# Engineering a nanobody against a bacterial cupin

The starting design is a nanobody that sits against a mostly loop-covered patch of a cupin from the Terrabacteria group, possibly one domain of a larger protein.

Target sequence: MNMLPASLVEIGASFAQTYQPVLDFHGWKVAMLRHFDVVAPETFYRVERHWNTNEVFILSAGQADLIICEGDAKPTTAHVFPMQLNVAYNIQQSVWHHVVMSPDAHIILFERSETSLETTDYAELPADVVTRIKAQFTVKLSVG

Starting nanobody: EVQLVESGGGLVQAGGSLRLSCVASGITGGLKWMAWYRQPPGNERDWVATILGDKPYYADSVKGRFTVSRDNAKNTLYLQMNSLEPEDTATYYCWDKDRDIWGQGTLVTVSS

All structures and binding outcomes here are computed, and none has been tested experimentally. Residues are numbered sequentially along each chain, without an antibody numbering scheme.

At the center of the site, target Asp37 accepts hydrogen bonds from the nanobody's Trp33 (CDR1), Tyr37 (framework) and Thr50 (CDR2), with framework Trp47 packed alongside. CDR2 also covers target Glu42 and Thr43, while CDR3 reaches target Val38, Tyr45, Arg46 and Leu117. Nanobody Lys32 forms a salt bridge with target Glu124. This design is the first lead, and every mutation is made in the nanobody.

## 1. Y57N and D98E

Tyr57 in CDR2 rests on target Glu42 and Thr43. Asp98 in CDR3 hydrogen-bonds to target Tyr45 and pairs with target Arg46. With asparagine and glutamate in their places, the mutant is predicted to bind far more weakly than the start. It has no reliable pose, and the effects of the two mutations cannot be separated.

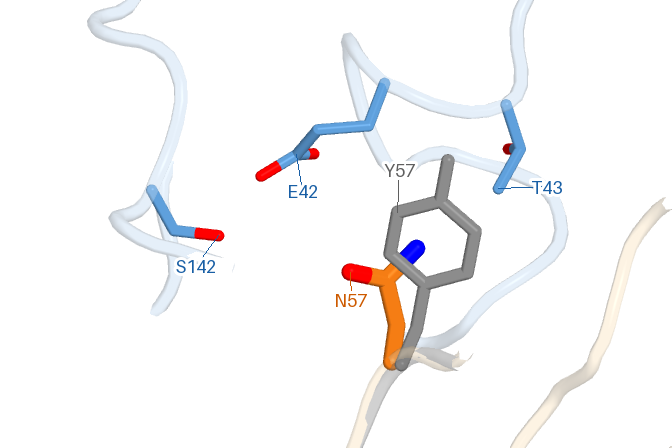
Y57N is laid onto the starting pose, with the old side chain gray, the new one orange, and target Glu42, Thr43 and Ser142 blue. Throughout, dashed lines are the polar contacts of just the one model drawn; the text follows the consensus of the predictions, so the two can differ.

## 2. K97D and D100E

In CDR3, Lys97 touches target Val38 and lies near the like charge of target Arg46, while Asp100 meets target Leu117. Reversing the first charge and lengthening the second side chain leaves predicted binding about the same. Asp97 makes a salt bridge with Arg46 and Glu100 stays on Leu117, but nanobody Tyr37 loses its hydrogen bond to target Asp37. Gains and losses may cancel, and neither mutation is kept.

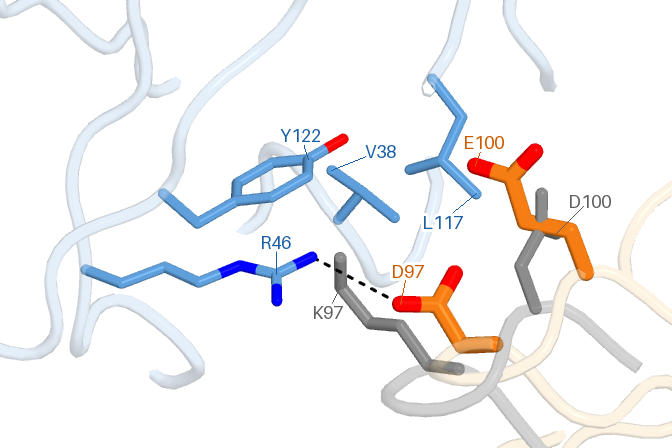
K97D and D100E are shown with target Val38, Arg46, Leu117 and Tyr122.

## 3. K97Q

Lys97, beside target Val38 and Arg46, now becomes a neutral glutamine. Predicted binding is much weaker, and the nanobody's placement becomes uncertain. Removing an apparent repulsion does not by itself improve an interface.

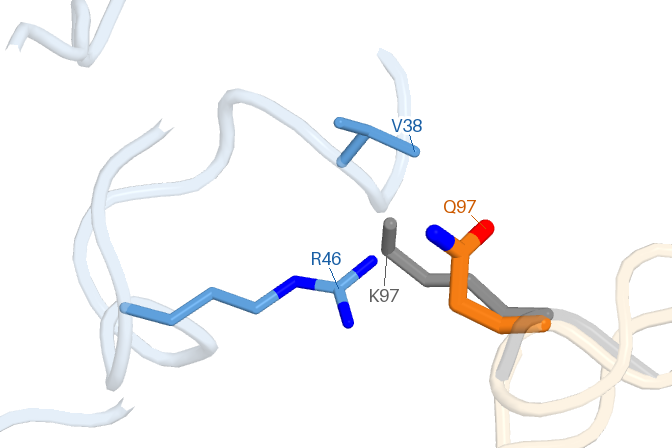
K97Q is superimposed on the starting pose near target Val38 and Arg46.

## 4. L52I and Y57W

In CDR2, isoleucine replaces Leu52, which touches target Thr43, and tryptophan replaces Tyr57 over target Glu42 and Thr43. This mutant is expected to bind more weakly than the current lead. No dependable pose emerges. Either the earlier branching of isoleucine or the bulk of tryptophan might fit this short helix poorly.

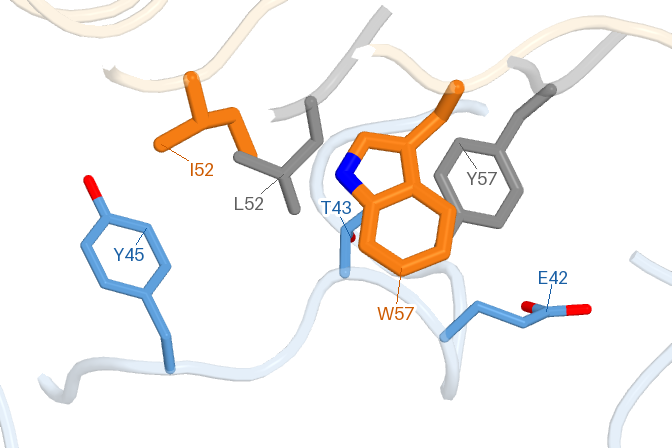
L52I and Y57W appear beside target Glu42, Thr43 and Tyr45.

## 5. Y57K and A59P

Lysine takes the place of Tyr57 on target Glu42 and Thr43, and proline replaces Ala59, a CDR2 residue with no lasting target contact. The pair is predicted to bind far more weakly. Without a trustworthy pose, there is no evidence that lysine pairs with Glu42. Lost packing or a backbone constrained by proline could be responsible.

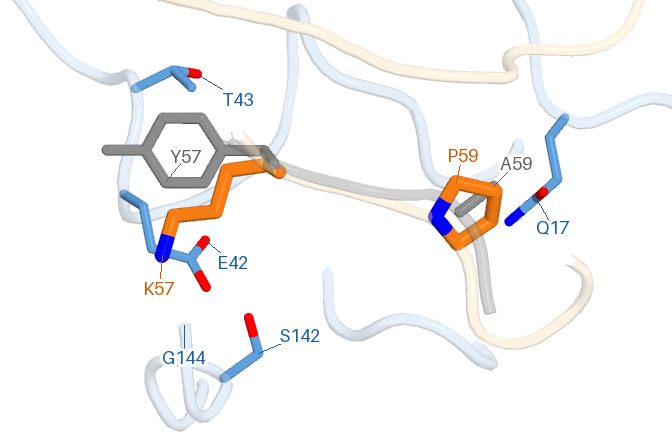
Y57K and A59P are laid onto the starting pose with target Gln17, Glu42 and Thr43.

## 6. W95A

Trp95 in CDR3 lies against target Val38, and alanine removes its whole ring system. The mutant is predicted to bind more tightly and becomes the current lead. Ala95 makes no steady target contact, nanobody Trp33 leaves target Thr43, and nanobody Lys97 is no longer close to target Val38 or Arg46. Removing bulk may let CDR3 settle with less strain, although the contacts alone do not explain the gain.

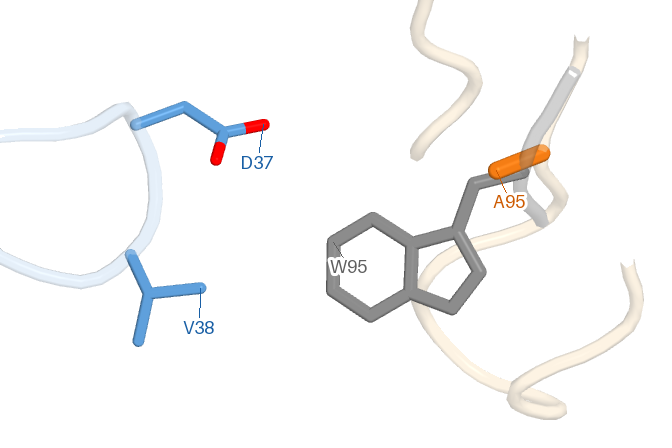
W95A is shown with target Asp37 and Val38.

## 7. K97Q with Ala95

In the current lead, Lys97 only grazes target Phe36, Asp37, Val38 and Arg46. Changing it to glutamine again gives much weaker predicted binding, with no well-defined pose. Such light contacts cannot account for the loss, which may instead involve the shape of CDR3.

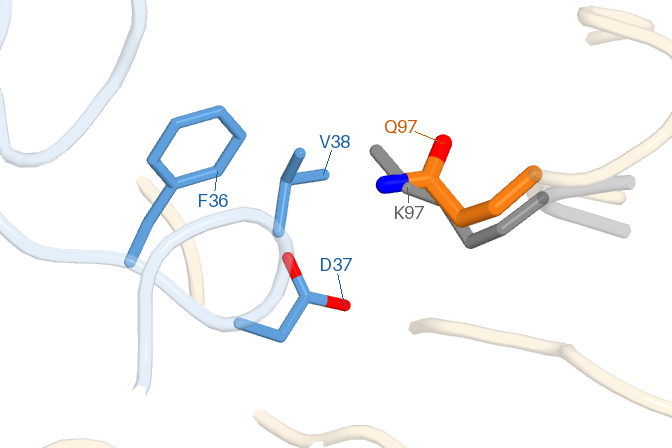
K97Q appears near target Phe36, Asp37 and Val38.

## 8. W33R

Trp33 in CDR1 hydrogen-bonds to target Asp37 and lies against it, as well as target Val38 and Tyr45. With arginine here, modelled binding weakens sharply and the pose is unresolved. Although arginine could pair with aspartate, it probably cannot replace the broad, rigid surface of the indole.

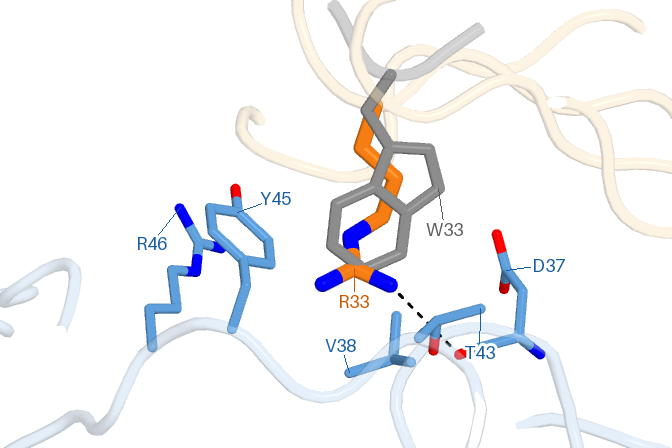
W33R is shown among target Asp37, Val38, Thr43, Tyr45 and Arg46.

## 9. A35I and K97Q

Ala35 in CDR1, which just brushes target Asp37, grows to isoleucine, while the lightly engaged Lys97 becomes glutamine. The prediction is far weaker binding, without a settled pose. Since K97Q alone does likewise, this mutant says little about Ile35.

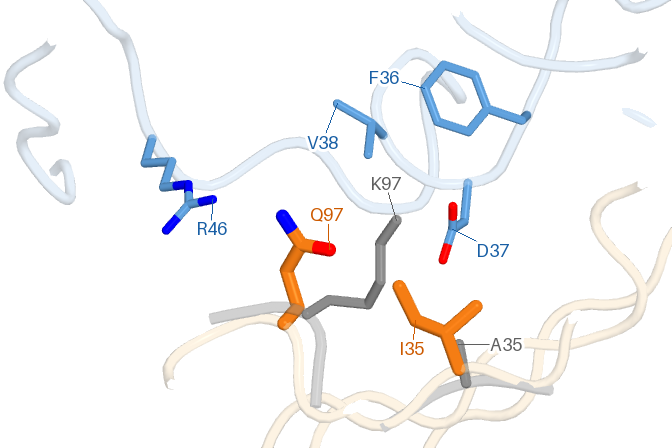
A35I and K97Q are overlaid on the lead's pose beside target Phe36, Asp37, Val38 and Arg46.

## 10. Y57L

In the current lead, Tyr57 covers target Glu42 and Thr43 and hydrogen-bonds to the Glu42 backbone. The leucine mutant is predicted to bind far more tightly, so Y57L joins W95A in the lead. Leu57 retains only the packing against Glu42. A compact nonpolar side chain may suit this helix better than a long aromatic one, even at the cost of a hydrogen bond.

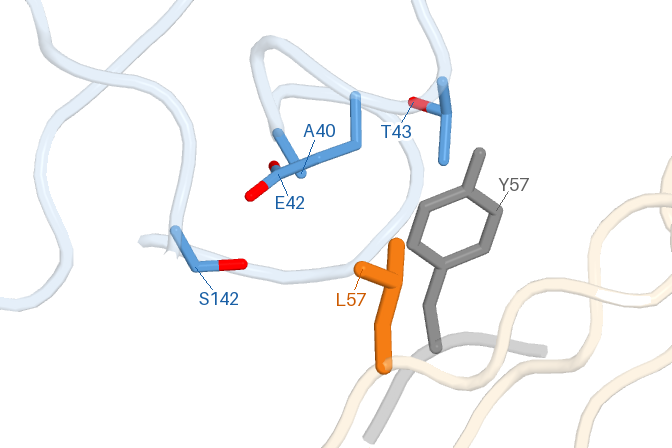
Y57L is shown with target Ala40, Glu42, Thr43 and Ser142.

## 11. L52F and D98N

Leu52, on target Thr43, becomes phenylalanine, and Asp98, hydrogen-bonded to target Tyr45, becomes asparagine. Predicted binding tightens, and both mutations are carried forward. Phe52 spans Thr43 and Tyr45, Asn98 preserves the hydrogen bond, and nanobody Lys32 now also leans on Tyr45. Fuller packing around this tyrosine is a plausible cause, but neither mutation can take sole credit.

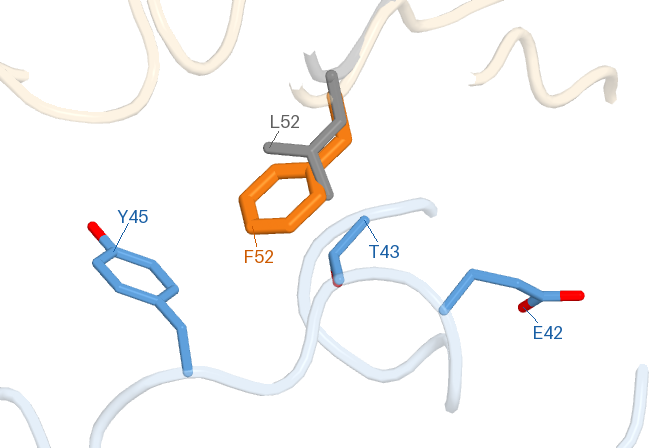
L52F appears against target Glu42, Thr43 and Tyr45.

## 12. W33I and L57R

Isoleucine replaces Trp33 at target Asp37, Val38 and Tyr45, and arginine replaces Leu57 at target Glu42. The mutant is expected to bind much more weakly and cannot be placed with confidence. Isoleucine's side chain cannot donate a hydrogen bond to Asp37, and arginine puts a charge where leucine packed, so either mutation may contribute.

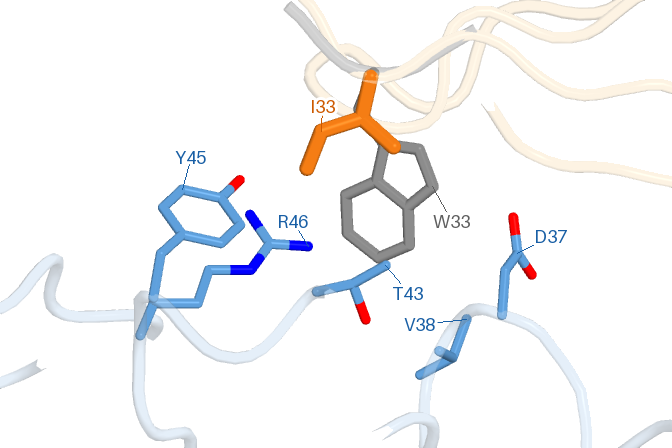
W33I is laid onto the lead's pose near target Asp37, Val38 and Tyr45.

## 13. N98E

Asn98, which hydrogen-bonds to target Tyr45, changes to the longer, negatively charged glutamate. This mutant is predicted to bind more tightly and takes over as the current lead. The hydrogen bond disappears and Glu98 lies near the like charge of target Glu124, so the contacts leave the gain unexplained. Glu98 was also present in mutant 1, which shows why a residue should not be judged from one double mutant.

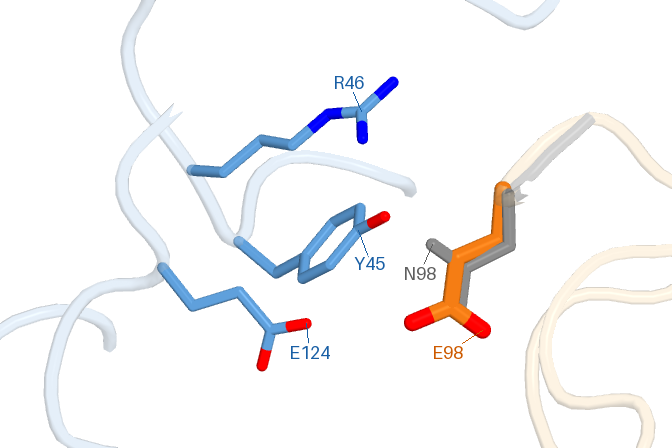
N98E is shown with target Tyr45, Arg46 and Glu124.

## 14. W33R with Phe52, Leu57 and Glu98

Trp33 still engages target Asp37, Val38 and Tyr45 when arginine is substituted in this background. Computed binding is again far weaker. This time there is a pose to inspect: Arg33 hydrogen-bonds to the backbone of target Thr43 and touches Tyr45, but abandons Asp37 and Val38. Nanobody Lys32 and Phe52 both lose their packing on Tyr45, suggesting that tryptophan also organizes its neighbors.

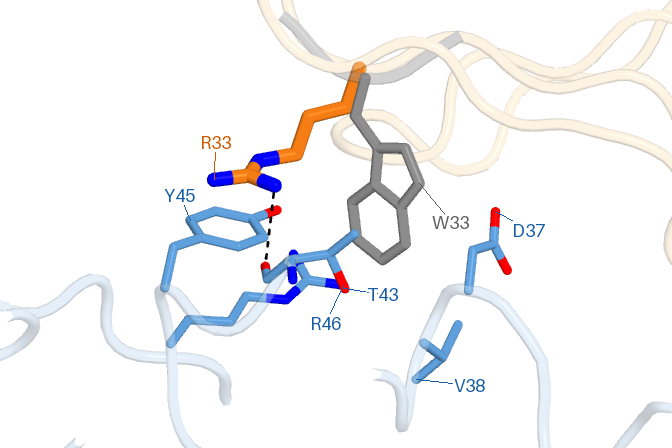
W33R appears with target Asp37, Val38, Thr43 and Tyr45.

## 15. T50H and K55E

In CDR2, histidine replaces Thr50, which touches and hydrogen-bonds to target Asp37, and glutamate replaces Lys55, which has no regular target partner. Predicted binding falls steeply. His50 contacts target Asp37 and Thr43 without the hydrogen bond, and Glu55 remains unengaged. Nanobody Trp33 also loses its bond to Asp37, although nanobody Lys97 gains a salt bridge there. Histidine may crowd this polar network, but an effect of the charge reversal cannot be excluded.

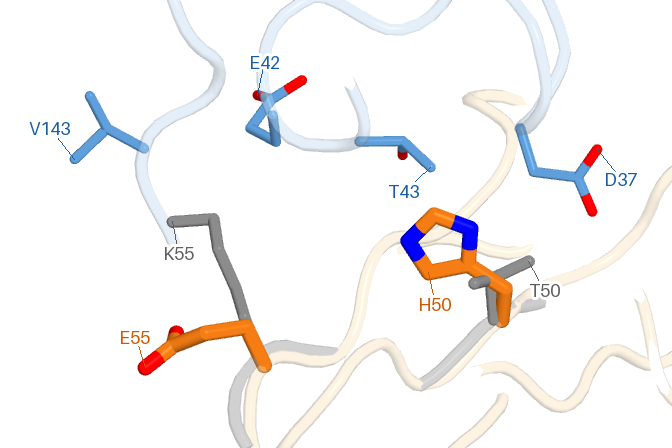
T50H and K55E are shown with target Asp37, Glu42, Thr43 and Val143.

## 16. F52L and L57Y

Phe52, on target Thr43 and Tyr45, and Leu57, on target Glu42, revert to their starting identities. The mutant is predicted to bind far more weakly than the current lead. Leu52 keeps both partners, while Tyr57 regains Thr43 and its hydrogen bond to the Glu42 backbone. The result agrees with the preference for Leu57 in mutant 10, and shows that extra contacts need not mean a better fit.

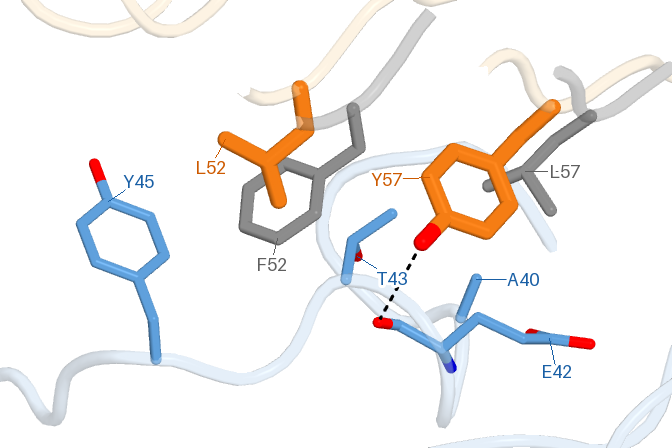
F52L and L57Y appear beside target Ala40, Glu42, Thr43 and Tyr45.

## 17. F52V

Valine replaces the Phe52 ring that lies across target Thr43 and Tyr45. Weaker binding is predicted. Val52 scarcely reaches Thr43, and both it and nanobody Lys32 lose contact with Tyr45. Valine is probably too short for this surface, and a new hydrogen bond from nanobody Lys55 to the backbone of target Ser142 does not compensate.

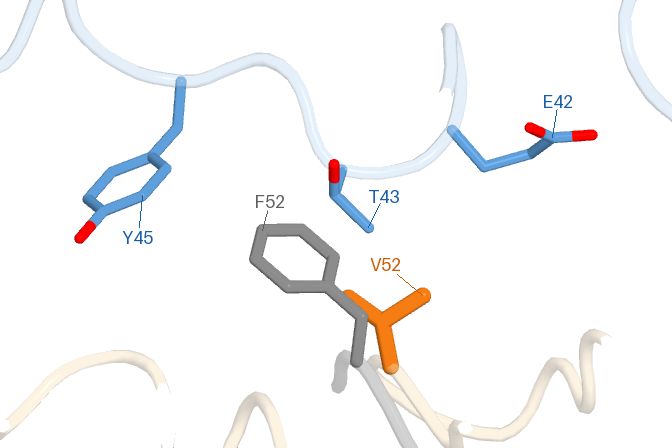
F52V is shown with target Glu42, Thr43 and Tyr45.

## 18. K55R

Lys55, which has no persistent target contact, becomes arginine and so keeps its positive charge. Predicted binding is essentially unchanged, and the current lead stands. Arg55 rests against target Glu42, but this peripheral contact appears to add little.

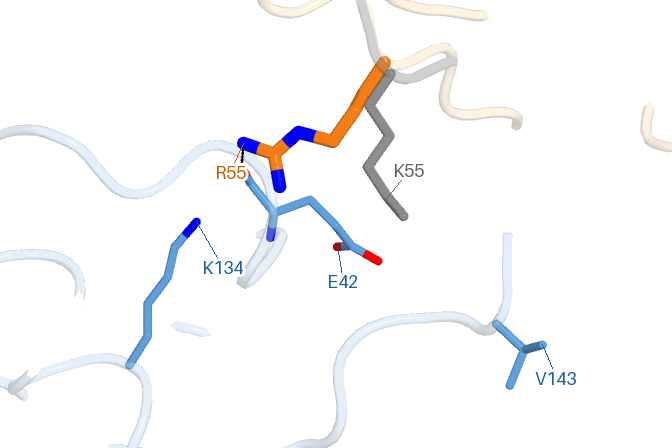
K55R appears with target Glu42, Lys134 and Val143.

## What this target wants from a binder

The best design is mutant 13, which carries L52F, Y57L, W95A and D98E relative to the start. It is predicted to bind far more tightly than the starting nanobody, with a confidently modelled interface.

Final nanobody: EVQLVESGGGLVQAGGSLRLSCVASGITGGLKWMAWYRQPPGNERDWVATIFGDKPLYADSVKGRFTVSRDNAKNTLYLQMNSLEPEDTATYYCADKERDIWGQGTLVTVSS

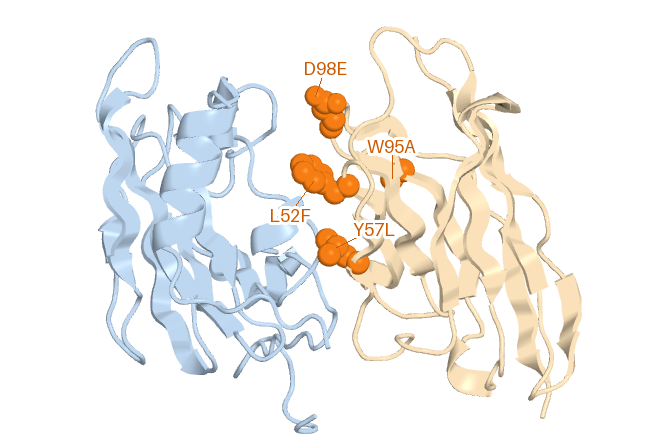
The final complex shows the target in pale blue and the nanobody in pale orange, with the L52F, Y57L, W95A and D98E side chains as orange spheres.

The predictions favor a binder that surrounds target Asp37 with neutral hydrogen-bond donors: Trp33, Tyr37 and the small Thr50. The indole of nanobody Trp33 also covers target Val38 and Tyr45. Nanobody Trp47 lies along target His35, Phe36 and Asp37, and nanobody Lys32 pairs with target Glu124, although these two positions, like Tyr37, are untested by mutation.

Around this core, the favored nanobody side chains are a compact nonpolar leucine at 57 against target Glu42, a phenylalanine at 52 spanning target Thr43 and Tyr45, and a small alanine at 95. Glutamate is preferred to asparagine at 98 for reasons that remain unclear.

The predictions argue against replacing nanobody Trp33, shortening position 52 to valine, restoring tyrosine at 57 or placing glutamine at 97. Histidine at 50 and polar, charged or bulkier residues at 57 also look unfavorable, though that evidence comes only from double mutants.